# Design review: a nanobody against a Haemophilus DUF551 protein

The target, a DUF551 domain-containing protein from Haemophilus parahaemolyticus: MSNWIKCSERLPEVIGEFNMSHSILLYGQEDVFEPFCIFIGYMIEGNRFYSDNGECENITHWQPLPEPPREK

The starting nanobody (VHH): QVQLVESGGGLVQAGGSLRLSCAASGRTIDDFTMGWFRQAPGKEREIVGAIIIPGDITYYADSVRGRVTISRDYAQNTVYLQMNSLKPEDTAVYYCAAAEVVVIGGIRYHSDIEYWGQGTQVTVSS

Here is the predicted structure of the unmutated complex.
Amino acid sequence: MSNWIKCSERLPEVIGEFNMSHSILLYGQEDVFEPFCIFIGYMIEGNRFYSDNGECENITHWQPLPEPPREK
Amino acid sequence: QVQLVESGGGLVQAGGSLRLSCAASGRTIDDFTMGWFRQAPGKEREIVGAIIIPGDITYYADSVRGRVTISRDYAQNTVYLQMNSLKPEDTAVYYCAAAEVVVIGGIRYHSDIEYWGQGTQVTVSS
């Protein structure tokens, strides 16, 4: 099982002058009318979460992105 | 390589509106997340908002949320900051900034800001 982090317990680190996290996995809704799902997004200061489709809703958990697969 | 020039600043009465422009040259802004920052006398520089690629997703700081709009004109290579309901607390030098978005291993990374404009003064009188 993945080690999901509750947003209520610990938030992603924001960095740089845009106060933006790196890309991370989010669990929640991209819009209030969408089901809960896993997607890639990021956080900006003020506990505001975004995807490529805009500000997200009800983000409850996050975790770091896995390393991409590698070929030997 | 990218030059950013702000314009449109000036003196405005409280409650008024002002539109700032940030004209870019050297490279197109297509691959950049663009931001507006401000610095009032004696204070640290703070973000006003950003227009984030892909999707031109807008973010606004809480202090200005609901009163400002950031837009981008790709044909003119220009970013705008529309400010409404201006307050004396909005008095500052406003800076345009650009950070290139880089994709590595299929993952999008937002870099640190690489380019800054020289700023334009906005003064809001009571």

Residues are numbered sequentially along each chain, not by an antibody scheme. The target site combines a loop bearing Glu17, Phe18 and Met20, strands bearing Tyr42, Ile44, Arg48 and Tyr50, and a polar loop around Asp52. The binder surrounds Phe18 with framework and CDR side chains, lays CDR2 across the strands and reaches Ser23 and Leu65 with CDR3.

All structures and all verdicts on binding here come from computation, not measurement. Each candidate is compared with the parent, the best design up to that point.

## 1. A50F + G105M

Binder Ala50 in CDR2 rests against target Phe18, and Gly105 in CDR3 grazes target Pro68. When you put A50F + G105M into the binder, predicted affinity falls. The model cannot place this candidate reliably. A phenyl ring may crowd Phe18, but the added methionine could also be responsible.

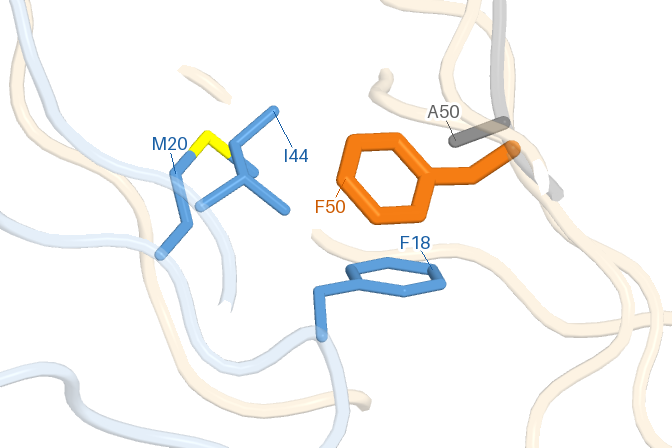
A50F beside target Phe18, Met20 and Ile44, with the old side chain gray, the new one orange and target residues blue. In every panel, a dashed line is a polar contact in that particular model; a bond that most other predictions lack is treated as absent in the text.

## 2. I52P + I107T

Binder Ile52 in CDR2 contacts target Met20 and Tyr42, while Ile107 in CDR3 meets target Leu65. In this binder, I52P + I107T reduces predicted binding, and no dependable complex emerges. Both edits shrink a hydrophobic side chain, and proline also constrains the backbone, so either could be costly.

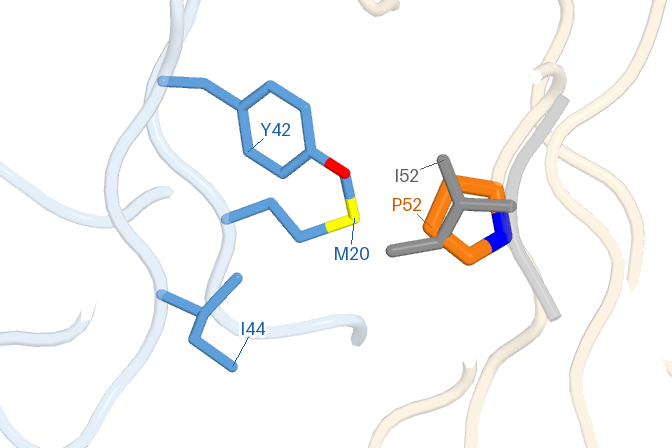
I52P with target Met20, Tyr42 and Ile44.

## 3. I57K + R108N

Binder Ile57 in CDR2 lies across target Tyr50, Asp52, Asn53 and Gly54. Arg108 in CDR3 forms a salt bridge with target Asp52 and a backbone hydrogen bond to Ser23. With I57K + R108N, the binder's modelled hold loosens. Its placement is uncertain, but losing a compact hydrophobe or the arginine's reach might explain the drop.

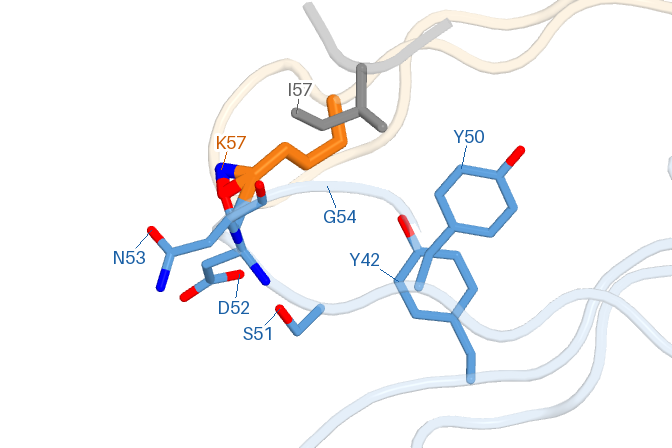
I57K with target Tyr42, Tyr50 and the Ser51 to Gly54 loop.

## 4. I52V

This edit trims one carbon from binder Ile52, which touches target Met20 and Tyr42. When you put I52V into the binder, predicted affinity holds roughly level, and the parent stays. Valine keeps both contacts, suggesting that a smaller branched hydrophobe suffices. Elsewhere, binder Ile57 loses target Asn53, and binder Arg65 loses its salt bridge to target Glu55.

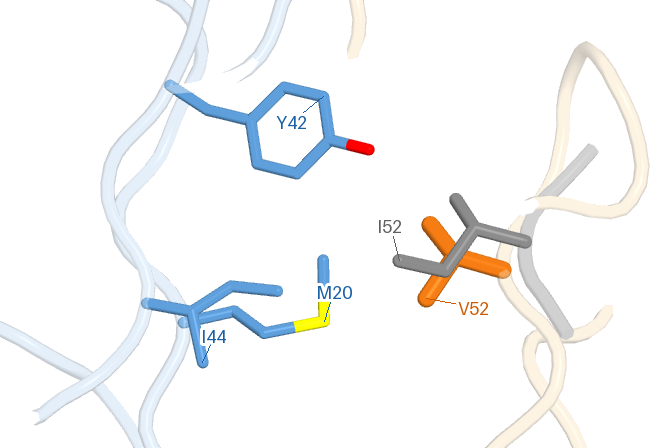
I52V with target Met20, Tyr42 and Ile44.

## 5. Y59R

Binder Tyr59 in CDR2 sits against target Ile44, Arg48 and Tyr50. In this binder, Y59R reduces computed binding, leaving no trustworthy binding geometry. Arginine probably cannot replace the ring's broad, flat contact, and it would bring positive charge near Arg48.

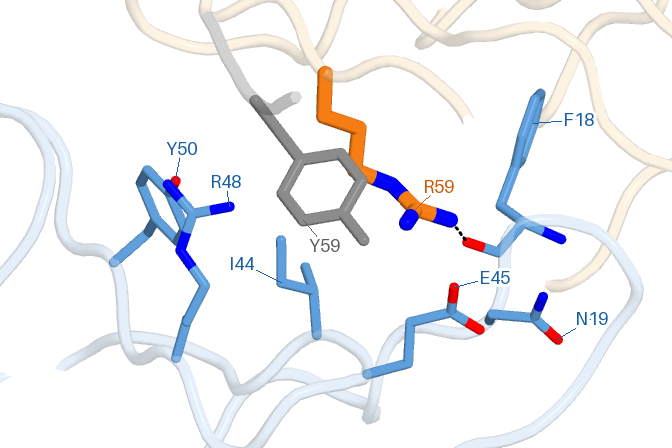
Y59R with target residues including Ile44, Glu45, Arg48 and Tyr50.

## 6. G35S + P54R

Binder Gly35 in CDR1 lightly brushes target Phe18, and Pro54 in CDR2 leans on target Asp52. With G35S + P54R, the predicted hold loosens. The complex is too uncertain to show whether arginine reaches Asp52. Crowding near Phe18 and the loss of proline's rigidity are both plausible causes.

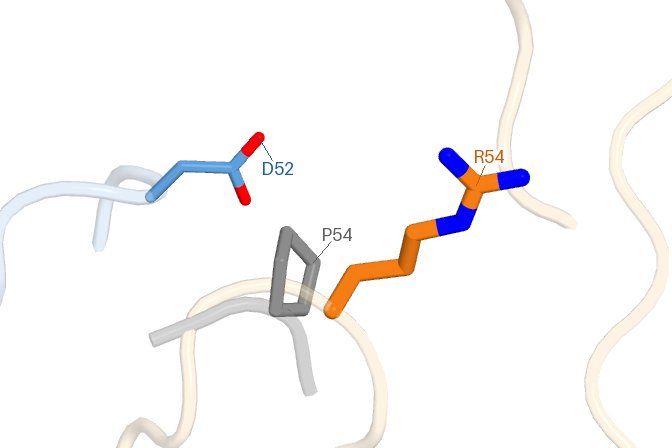
P54R with target Asp52.

## 7. G55N + Y59G

Binder Gly55 in CDR2 has only a glancing contact with target Asp52, whereas Tyr59 covers target Ile44, Arg48 and Tyr50. When you put G55N + Y59G into the binder, predicted affinity falls sharply, and the binder finds no convincing position. Removing the whole tyrosine side chain is the likely cause, though Asn55 may also strain the loop.

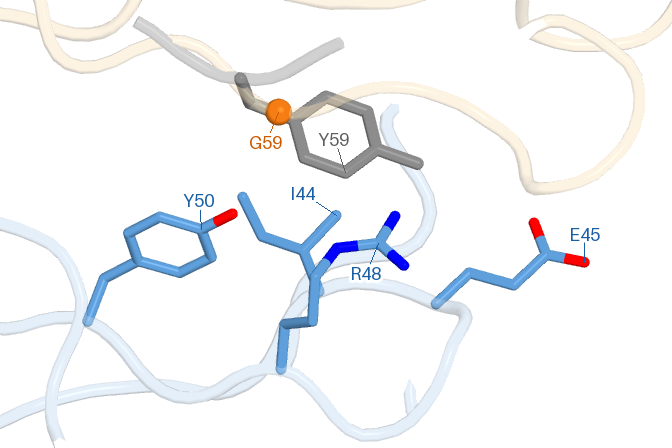
Y59G with target Ile44, Glu45, Arg48 and Tyr50.

## 8. I57V

This edit shortens binder Ile57 where it meets target Tyr50, Asp52, Asn53 and Gly54. In this binder, I57V boosts predicted binding, and the candidate becomes the parent. Valine touches the same residues, so the contacts do not explain the gain.

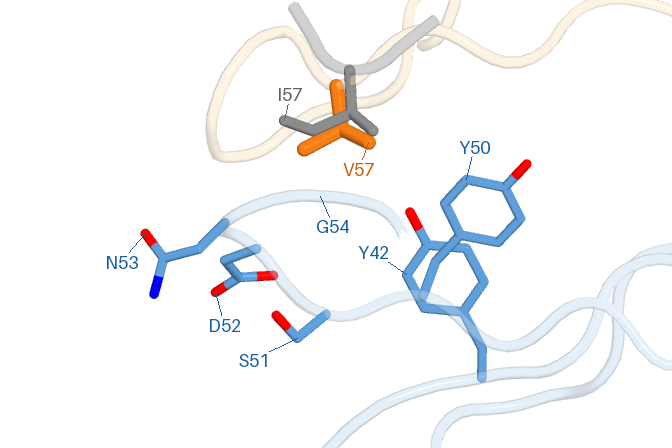
I57V with target Tyr42, Tyr50 and the Ser51 to Gly54 loop.

## 9. F32Y + A99N

Binder Phe32 in CDR1 has no stable target contact, and Ala99 in CDR3 adjoins target Phe18. With F32Y + A99N, the modelled hold tightens, and both edits carry forward.

Tyr32 stays clear of the target, while Asn99 keeps the Phe18 contact. Binder Ala97 now meets Phe18 as Ile113 leaves it. Binder Glu114 gains contact with target Gly16 and a hydrogen bond to the Glu17 backbone. CDR3 seems to settle better around this loop, though neither edit can take sole credit.

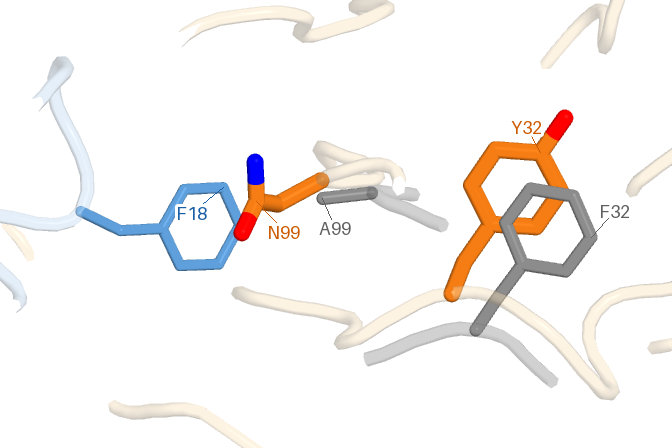
A99N and F32Y with target Phe18.

## 10. P54S

Binder Pro54 rests on target Asp52. When you put P54S into the binder, predicted affinity falls. Serine does form a hydrogen bond with Asp52, but that apparently fails to repay the loss of proline's ring contact or its stiffening of CDR2.

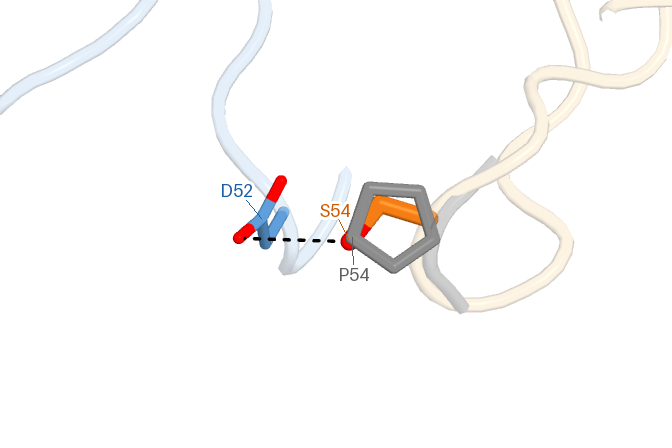
P54S with target Asp52.

## 11. M34K + D112S

Binder Met34 in CDR1 skims target Phe18, and Asp112 in CDR3 skims target Ile15 and Gly16. In this binder, M34K + D112S reduces expected binding.

Lys34 keeps a faint Phe18 contact, while Ser112 has no lasting one with the target. Binder His110 loses a backbone hydrogen bond to target His22, although binder Glu114 also escapes the like charge of target Glu17. Position 34 usually faces the nanobody core, so lysine may disturb the fold.

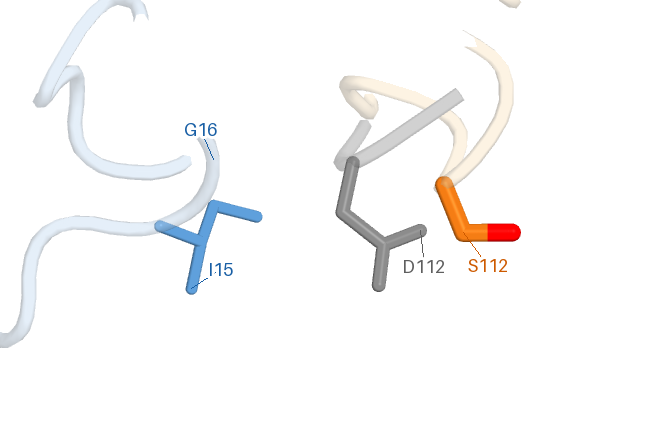
D112S with target Ile15 and Gly16.

## 12. V57I

Binder Val57 contacts target Tyr50, Asp52 and Gly54 in the current parent. With V57I, the predicted hold is essentially unchanged, and valine stays. Isoleucine adds a contact with target Asn53 to no evident benefit. Valine's earlier advantage may therefore be modest or depend on the surrounding sequence.

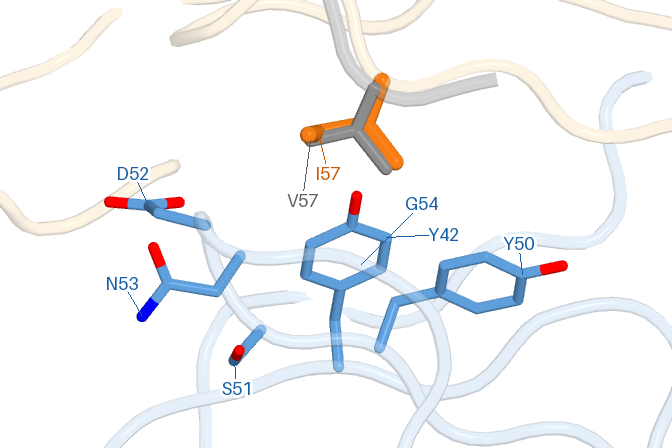
V57I with target Tyr42, Tyr50 and the Ser51 to Gly54 loop.

## 13. Y59S + I107L

Binder Tyr59 spans target Ile44, Arg48 and Tyr50, and Ile107 touches target Leu65. When you put Y59S + I107L into the binder, computed affinity falls. Ser59 contacts and hydrogen-bonds to Tyr50 but reaches neither Ile44 nor Arg48. Leu107 keeps Leu65 and adds target Ile40, which makes the missing aromatic ring the likelier cause.

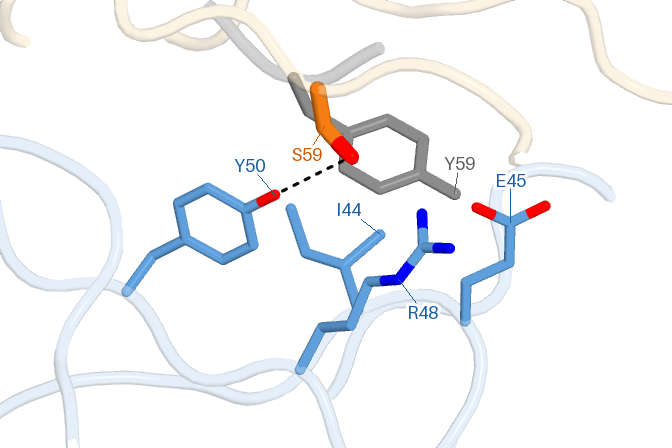
Y59S with target Ile44, Glu45, Arg48 and Tyr50.

## 14. H110P + I113T

In CDR3, binder His110 contacts target Met20, His22 and Tyr42, with a backbone hydrogen bond to His22. Ile113 now has no persistent target contact. In this binder, H110P + I113T boosts predicted binding, giving a new parent.

Pro110 only grazes target Ile15 and His22, and Thr113 stays off the target. Binder Arg108 gains target Tyr42, and binder Tyr59 gains a hydrogen bond to target Glu45. Binder Tyr109 leaves His22, while Glu114 loses both a hydrogen bond to the target Phe18 backbone and its unfavorable closeness to Glu17. These mixed changes offer no clear explanation, though proline may help fix the shape of CDR3.

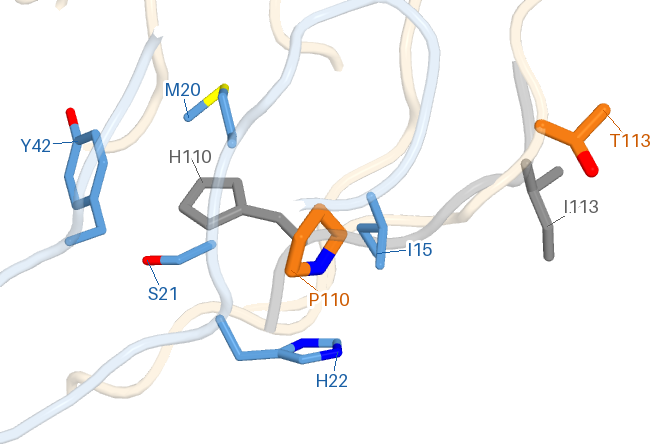
H110P and I113T with target Ile15, Met20, Ser21, His22 and Tyr42.

## 15. A50W + Y59E

Binder Ala50 borders target Phe18. Tyr59 contacts target Ile44, Arg48 and Tyr50 and hydrogen-bonds to Glu45. With A50W + Y59E, the modelled hold loosens greatly.

Trp50 touches target Phe18, Met20 and Ile44 and hydrogen-bonds to the Phe18 backbone. Glu59 forms a salt bridge with Arg48 and contacts and hydrogen-bonds to Tyr50, but lies near negatively charged target Glu55. Binder Tyr60 loses its backbone hydrogen bond to Arg48, and binder Asp62 loses its salt bridge to the same residue. Binder Val57 leaves target Asn53, and binder Glu114 again approaches target Glu17. The new contacts seem to come at the expense of better ones.

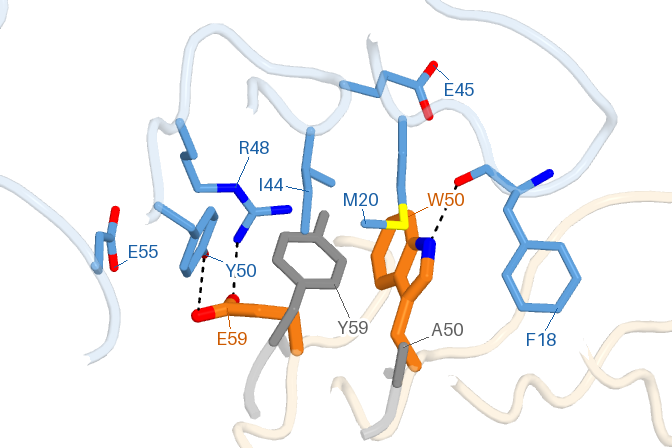
Y59E and A50W with target residues including Phe18, Met20, Ile44, Arg48, Tyr50 and Glu55.

## 16. V57F + Y59E

Binder Val57 lies along target Tyr50, Asp52, Asn53 and Gly54, next to Tyr59 on target Ile44, Glu45, Arg48 and Tyr50. When you put V57F + Y59E into the binder, predicted affinity falls steeply.

Phe57 only brushes target Tyr42, Tyr50 and Ser51. Binder Pro54 leaves target Asp52, while Pro110 settles against target His22. Glu59 again bonds to Arg48 and Tyr50, and binder Tyr60 and Asp62 again lose Arg48. The repetition suggests that glutamate diverts Arg48 from its partners, although Phe57 may add to the damage.

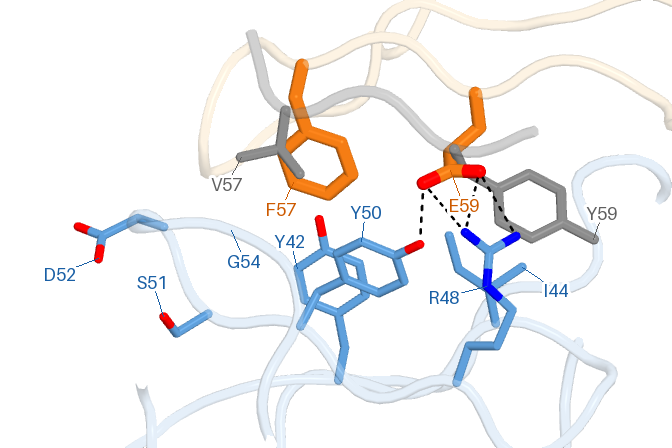
V57F and Y59E with target residues including Tyr42, Ile44, Arg48, Tyr50 and Asp52.

## The final design

The best design is candidate 14, which carries F32Y + I57V + A99N + H110P + I113T: QVQLVESGGGLVQAGGSLRLSCAASGRTIDDYTMGWFRQAPGKEREIVGAIIIPGDVTYYADSVRGRVTISRDYAQNTVYLQMNSLKPEDTAVYYCAANEVVVIGGIRYPSDTEYWGQGTQVTVSS

Its predicted binding is far better than that of the starting design, and confidence in its modelled interface is moderate.

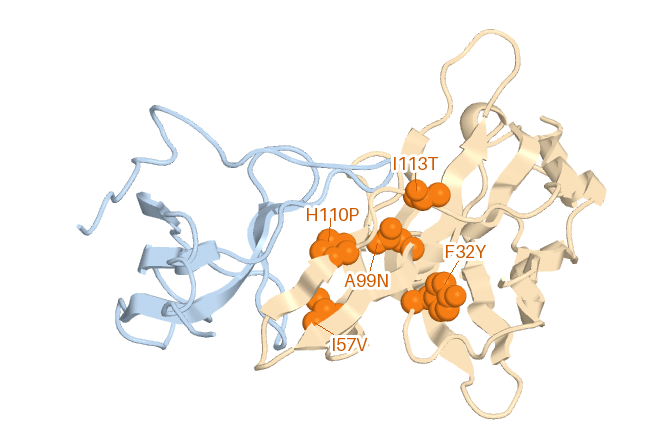
The final complex, with the target pale blue, the binder pale orange and side chains that differ from the start as orange spheres.

## What this target wants

The predictions favor enclosing target Phe18, here with binder Thr33, Phe37, Ala50, Ala97, Asn99 and Glu114. Binder Arg45 supplies a positive charge for neighboring target Glu17. Small side chains look safest at binder positions 35 and 50, although larger ones were tried only alongside other edits.

Across the strands, the clearest preference is for binder Tyr59, since every candidate that replaces it fares worse. Its ring covers target Ile44, Arg48 and Tyr50, while binder Tyr60 and Asp62 secure Arg48. Binder positions 52 and 57 suit valine or isoleucine, and position 54 favors proline over serine.

In CDR3, the favored design keeps hydrophobic Ile107 on target Leu65 and Arg108 against target Ser23 and Tyr42. Asn99 is supported only together with Tyr32, and Pro110 only together with Thr113.

The predictions argue against charged or tiny residues at binder position 59 and, less firmly, against lysine or phenylalanine at 57. Above all, they discourage trading a well-fitted ring for a new hydrogen bond or salt bridge.